User: The target is an inner membrane protein from Escherichia coli, possibly just one domain of it, and the design is a minibinder.

Target sequence: MQEPAFNSHYLADMKLWVTHSQFIVEHINAMTTLAREHRALPPELAQEYLQSCEIAIQALSAATGV

Starting design: SKKIKKLLKKVLRLIKKIKKLFRKGKKLAKKLRRTLRKIIKDPDDEENNEDRKDEIEEIADNNEENADDAAEALDALTELIEELEEAAAAQ

A model of the two together, with the target as the first chain:
């Protein structure tokens, strides 16, 4: 009877995935901050807000495999 | 090992949950982008822009909950990975 080996590559891949996922959570937190500040920010900063949205969408797309 | 198989099942369940939370985060970010674009395009549309700002407040509430849930799931996943390491080392 042979049990499949749980190897160090699989474990390392899981740890890397966790590290990347923690970074993605920081993007979600950044989006929360952005959304809560929208009424206080002048309209001339709206382009920076859109750029922040684009960065978050790209990071989340990569994390979910779109 | 039976212990490793149990832990792997829990890990995979948490990864699925985290991926779902990330998909929700992506939808909320796209909705925020869309709503901001509408405000920028029509800055004088006061009635609709008040509604759009209210929508952004709802997005903020949903994002905060989503981030909290994802962080909690990631903490649990980190602990399970440590348990997997210990179980693999004991074999």
């Amino acid at each position: 009877m042979q049990e499949p080996a749980f190897n160090s590559h699989y474990l390392a891949d899981m740890k890397l995935w966790v590290t990347h996922s923690q970074f993605i959570v920081e993007h979600i937190n950044a989006m929360t901050t952005l959304a809560r500040e929208h009424r206080a920010l002048p309209p001339e900063l709206a382009q920076e807000y859109l750029q922040s949205c684009e960065i978050a969408i790209q990071a989340l797309s990569a994390a979910t495999g779109v | 090992s039976k212990k490793i198989k149990k832990l792997l099942k829990k890990v995979l369940r948490l990864i699925k949950k985290i991926k779902k939370l990330f998909r929700k985060g992506k939808k909320l970010a796209k909705k925020l982008r869309r709503t901001l674009r509408k405000i920028i395009k029509d800055p004088d549309d006061e009635e609709n822009n008040e509604d759009r700002k209210d929508e952004i407040e709802e997005i903020a509430d949903n994002n905060e909950e989503n981030a909290d849930d994802a962080a909690e799931a990631l903490d649990a996943l980190t602990e399970l990975i440590e348990e997997l390491e210990e179980a693999a080392a004991a074999q």

How does the design sit?

Advisor: Every structure here, and every gain, loss or neutral effect, is a computational estimate rather than a measurement. The binder lays two helices along a mostly helical target. On the first, I15, I18 and K19 lie against target W17, while F22 nestles among target S21, I24, V25, I28, L60 and A63. On the second, L74, L77 and I81 cover the target from M14 to Q22, and acidic side chains pair with target R36 and R39.

User: What happens with N63S? Binder N63 only grazes target I28, M31 and T32.

Advisor: Predicted binding is stronger. S63 forms a hydrogen bond with target T32, probably because its short side chain places a hydroxyl at a suitable distance. This variant becomes the template, the design that further changes build on.

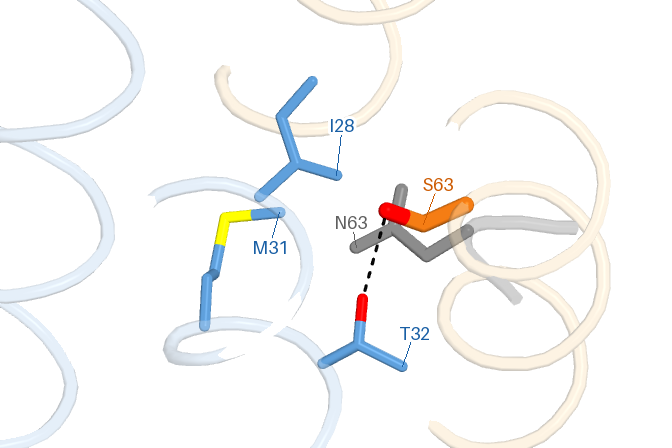
N63S with target I28, M31 and T32, showing the old side chain in gray, the new one in orange and target residues in blue. Throughout, dashed lines are the polar contacts of just the one model drawn; some don't hold up in repeat predictions, and the text doesn't count them.

User: And A60S with N66L? Binder A60 rests against target R36, with a backbone hydrogen bond, and N66 brushes target I28.

Advisor: The pair is predicted to weaken binding, so the template stays. Both new residues keep the old contacts, but the bond between binder S63 and target T32 disappears. That loss may be the cost, though either change could cause it.

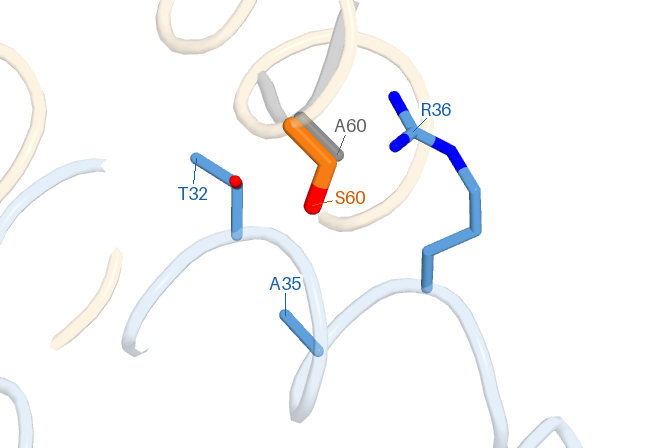
A60S beside target T32, A35 and R36.

User: What about I56V and L74F? Binder I56 touches target A35, and L74 sits against target V18, S21 and Q22.

Advisor: Predicted binding is much weaker, and neither is kept. V56 still reaches A35, but F74 no longer meets V18, and binder F22 loses target I24. The aromatic ring may fit poorly where leucine sat, although the valine could also contribute.

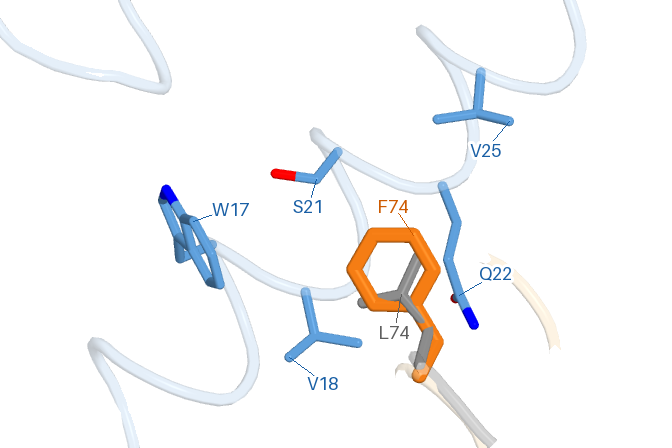
L74F among target W17, V18, S21, Q22 and V25.

User: Suppose R33V, A60M and A67V come together. Binder R33 lies along target C53 and I57 and forms a salt bridge with E54. Binder A60 meets target R36, and A67 meets target I28.

Advisor: This is predicted to be very damaging, and the template stands. The binder shifts: V33 now meets target A46 and Q47, M60 adds target T32 and A35, and V67 adds target N29. Binder I15 and K19 leave target W17. Losing a salt bridge while enlarging two small interface residues plausibly dislodges the helices.

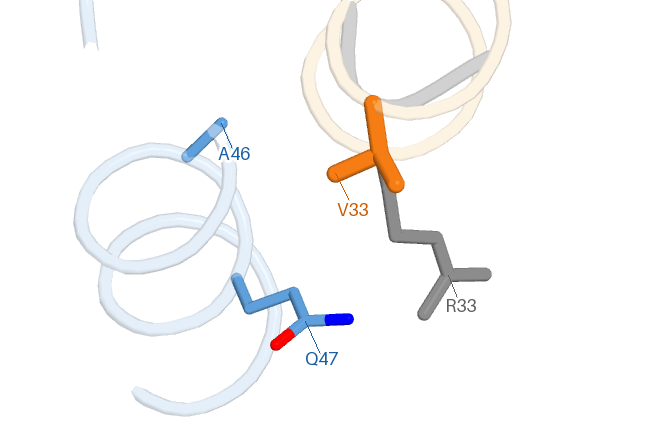
R33V near target A46 and Q47, with the old binder overlaid on the new pose.

User: How do F22R and K26F fare? Binder F22 contacts target S21, I24, V25, L60 and A63, while K26 lies against target L60 and hydrogen-bonds to S61.

Advisor: The predicted effect is strongly negative, so both are dropped. R22 touches target W17 and hydrogen-bonds to S21 but abandons the hydrophobic cluster, and F26 meets only target I57. A charged arginine is likely a poor substitute for a ring in that greasy site, though its effect isn't isolated.

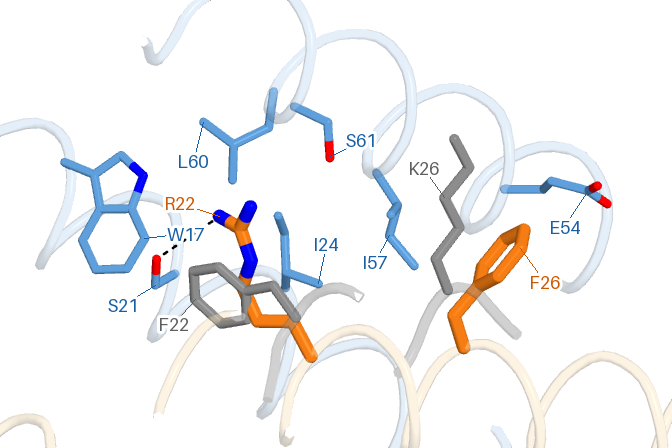
F22R and K26F with target W17, S21, I24, E54, I57, L60 and S61.

User: What of E64K, E85K and A88V? Binder E64 pairs with target R36, E85 pairs with target K15 and touches L11, and A88 rests on target F6.

Advisor: Predicted binding is greatly reduced, and the variant is set aside. No reliable pose emerges, so its contacts are unknown. Repulsion is a reasonable guess, since both lysines replace acids that faced positive target residues.

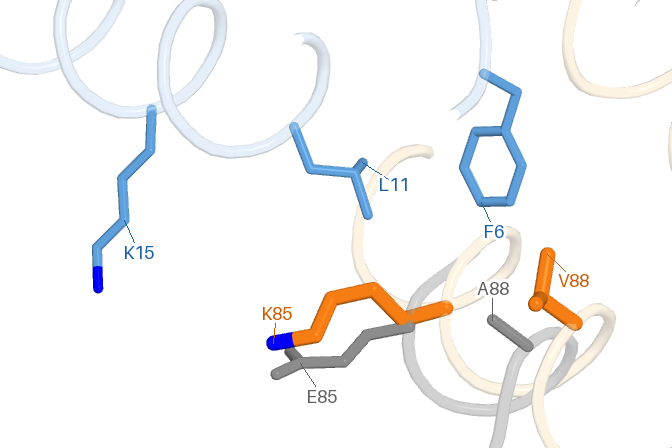
E85K and A88V with target F6, L11 and K15.

User: And K26L with T35I? Binder K26 has its contacts with target L60 and S61, while T35 has no consistent partner.

Advisor: Predicted binding is essentially unchanged, as is the template. L26 gives up the S61 hydrogen bond and lies against target I57 and L60, and I35 finds no partner. Hydrophobic contact may roughly repay the lost bond.

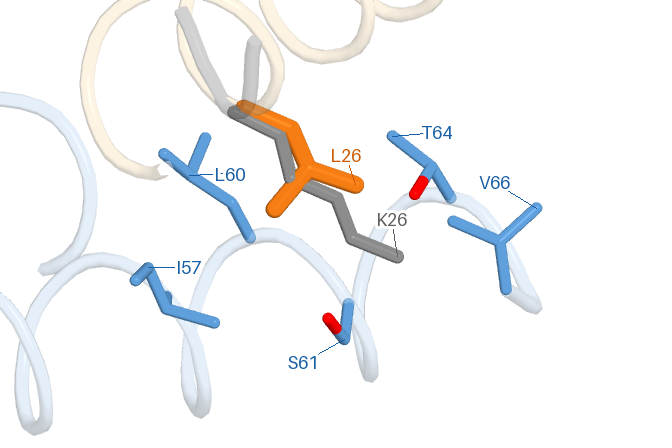
K26L near target I57, L60, S61, T64 and V66.

User: What does I18E do? Binder I18 leans on target W17.

Advisor: It is predicted to weaken binding sharply and is discarded. E18 still touches W17, and other binder residues even gain contacts, so contacts alone don't explain this. Most likely, tucking a carboxylate into hydrophobic surroundings costs it favorable interactions with water.

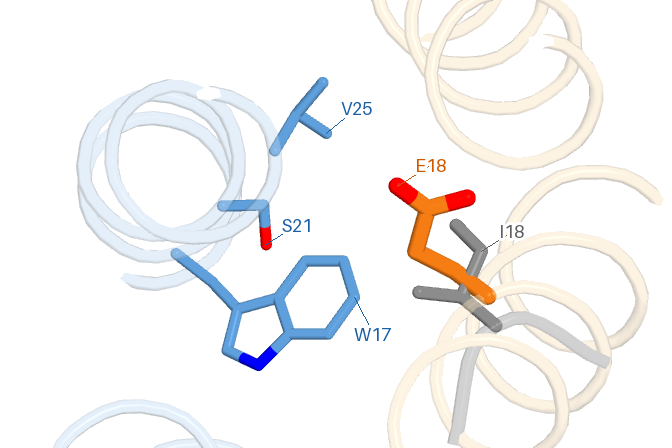
I18E beside target W17, S21 and V25.

User: And E57D? In the template, binder E57 has no stable hold on the target.

Advisor: It is predicted to be tolerated, with no clear gain, so it isn't adopted here. D57 forms a salt bridge with target R39. Perhaps an exposed ion pair adds little where binder E50 and D54 already lie near that arginine.

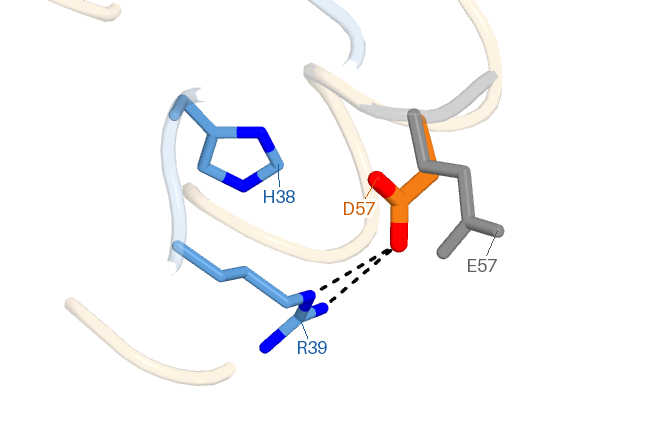
E57D with target H38 and R39.

User: What about K26F, R33K and E85L? Binder K26 meets target L60 and S61, R33 meets target C53, E54 and I57, and E85 meets target L11 and K15.

Advisor: Predicted binding is far weaker, and none is retained. F26 has no lasting contact, K33 just brushes target L50, and L85 keeps L11 without the K15 salt bridge. Binder R37 also loses target E54. The missing charge pairs probably matter, but the blame can't be divided.

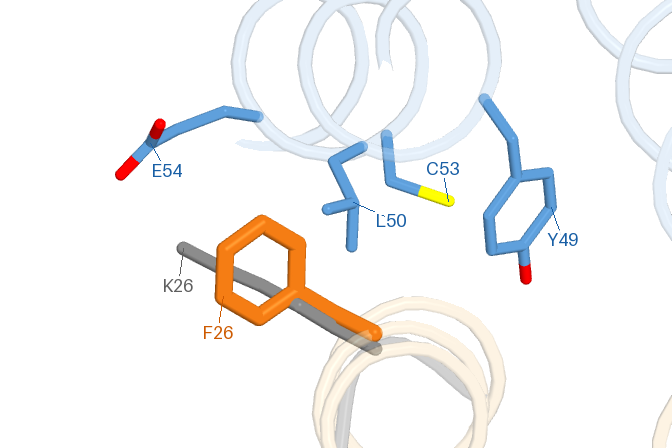
K26F with target Y49, L50, C53 and E54, the old binder superimposed on the new pose.

User: What if K26L is paired with E57D? Binder K26 still touches target L60 and S61, and E57 still lacks a steady partner.

Advisor: Together they are predicted to strengthen binding, and both enter the template. L26 lies against target I57, L60 and V66, while D57 pairs with target R39 and hydrogen-bonds to H38. Each appeared earlier in a neutral variant, so two small benefits may be adding up.

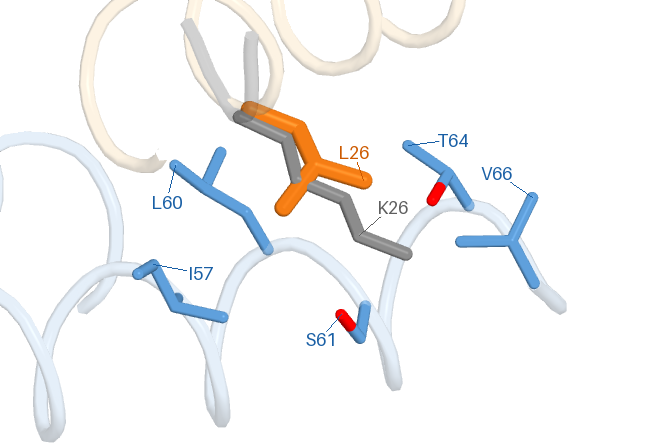
K26L alongside target I57, L60, S61, T64 and V66.

User: How about I56K, N62D and A67G? Binder I56 touches target A35 and H38, N62 has no regular contact, and A67 sits on target I28.

Advisor: Predicted binding is improved, and all three are carried forward. K56 hydrogen-bonds to the backbone of target A35, D62 stays unpartnered, and G67 skims target V25, I28 and N29. Binder L36 and I39 gain target L41, while binder K53 trades target H38 for A40. The lysine may suit an exposed carbonyl near the target helix's end, and glycine may allow a closer fit, but no change can claim the credit alone.

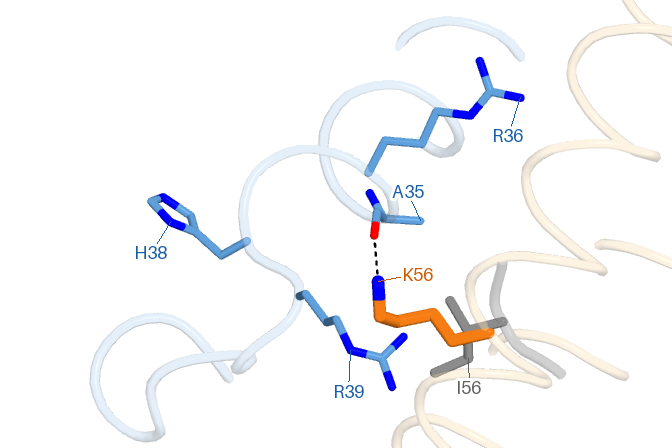
I56K with target A35, R36, H38 and R39.

User: And K6R? Binder K6 makes no sustained contact with the target.

Advisor: The predicted effect is neutral, and the template keeps lysine. R6 has no partner either, though binder E50 gains a backbone hydrogen bond with target R39. Preserving the charge away from the interface presumably alters little.

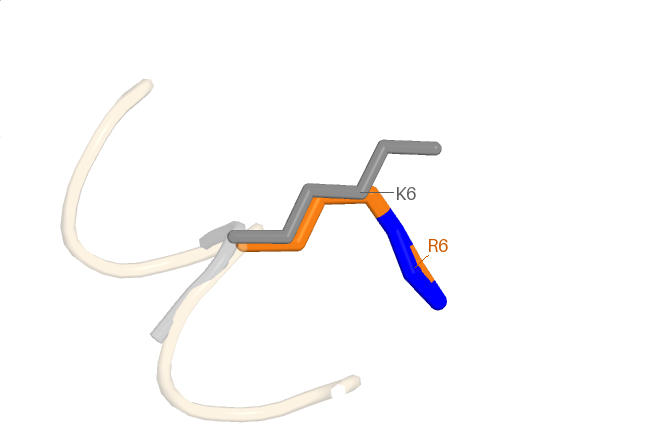
K6R, with no target residue near enough to draw.

User: What comes of S1M, R37K and K56V? Binder S1 grazes target E3, R37 touches target L50 and pairs with E54, and K56 bonds to the backbone of target A35.

Advisor: Predicted binding is reduced, so these are left behind. Binder M1 only brushes the target's own M1, K37 keeps L50 but loses the salt bridge, and V56 touches target A35 and H38 without the hydrogen bond. Either lost polar interaction could explain the decline.

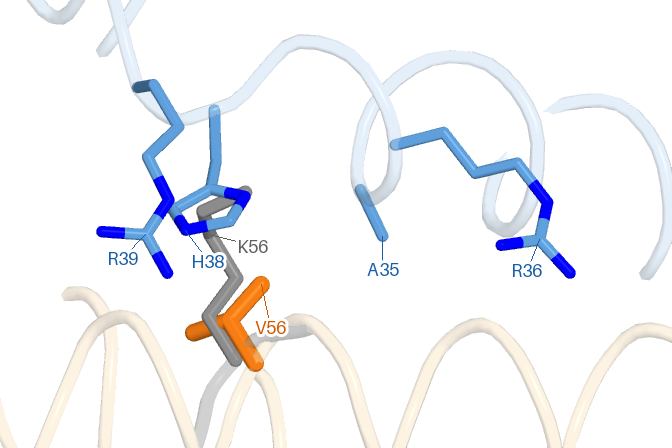
K56V beside target A35, R36, H38 and R39.

User: And R23K, L26T and A60I? Binder R23 rests on target T64, L26 on target I57, L60 and V66, and A60 lightly touches target T32, A35 and R36.

Advisor: The combination is predicted to be highly damaging and isn't kept. K23 retains T64, T26 merely skims target L60 and S61, and I60 presses on its three neighbors. Binder A29, L32 and R33 each lose a contact. Threonine may be too short to cover the hydrophobic patch, and isoleucine may wedge the chains apart.

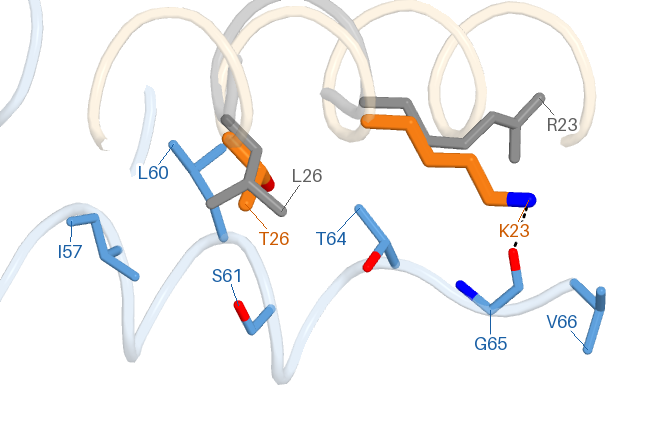
L26T and R23K with target I57, L60, S61, T64, G65 and V66.

User: What about K20R? Binder K20 has no persistent target contact.

Advisor: Predicted binding stays about the same, and so does the template. R20 also lacks a partner, which probably explains why the swap matters so little.

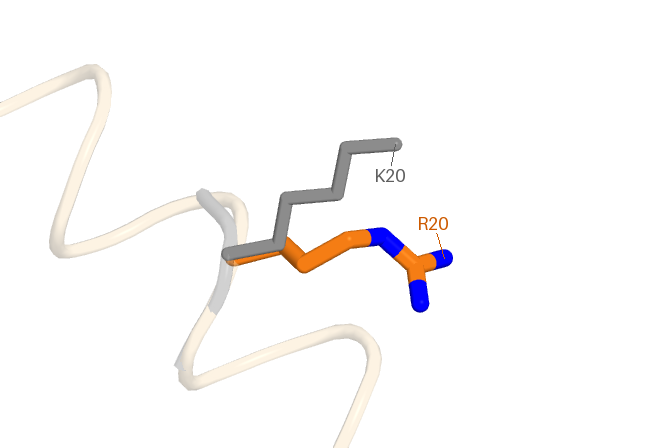
K20R, with no target residue close enough to appear.

User: Which design comes out best overall?

Advisor: The one carrying K26L, I56K, E57D, N62D, N63S and A67G. Its predicted binding is much stronger than the starting design's, and its interface is modelled with confidence.

Final design: SKKIKKLLKKVLRLIKKIKKLFRKGLKLAKKLRRTLRKIIKDPDDEENNEDRKDEKDEIADDSEENGDDAAEALDALTELIEELEEAAAAQ

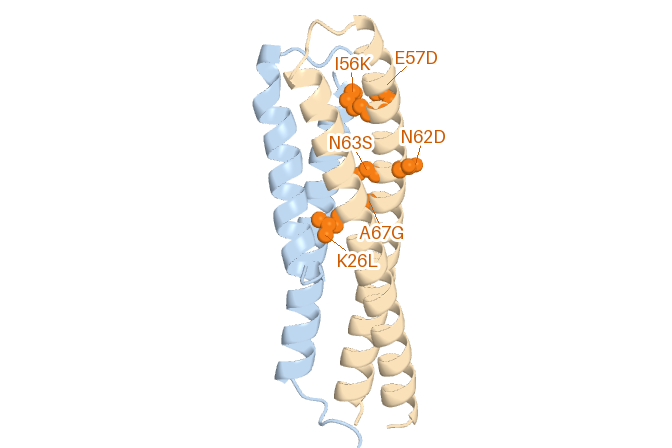
The whole final complex, with the target pale blue, the binder pale orange and side chains that differ from the start as orange spheres.

User: So what does this target want from a binder?

Advisor: The predictions favor a hydrophobic center flanked by matched charges. The center has binder I18 against target W17, F22 against target I24, V25 and L60, L26 against target I57, L60 and V66, and L74 against target V18. Around it, they favor binder R33 and R37 facing target E54, and acids facing the target's positive residues: positions 50, 54 and 57 for R39, 61 and 64 for R36, and 85 for K15. Binder S63 suits target T32, and lysine at 56 appears to suit the backbone of target A35.

The clearest thing to avoid is an acid at binder position 18. Less certainly, because they come with other changes, the predictions disfavor arginine at 22, phenylalanine at 26 or 74, threonine at 26, bulky residues at 60 or 67, lysine for arginine at 33 or 37, and reversed charges at 64 and 85.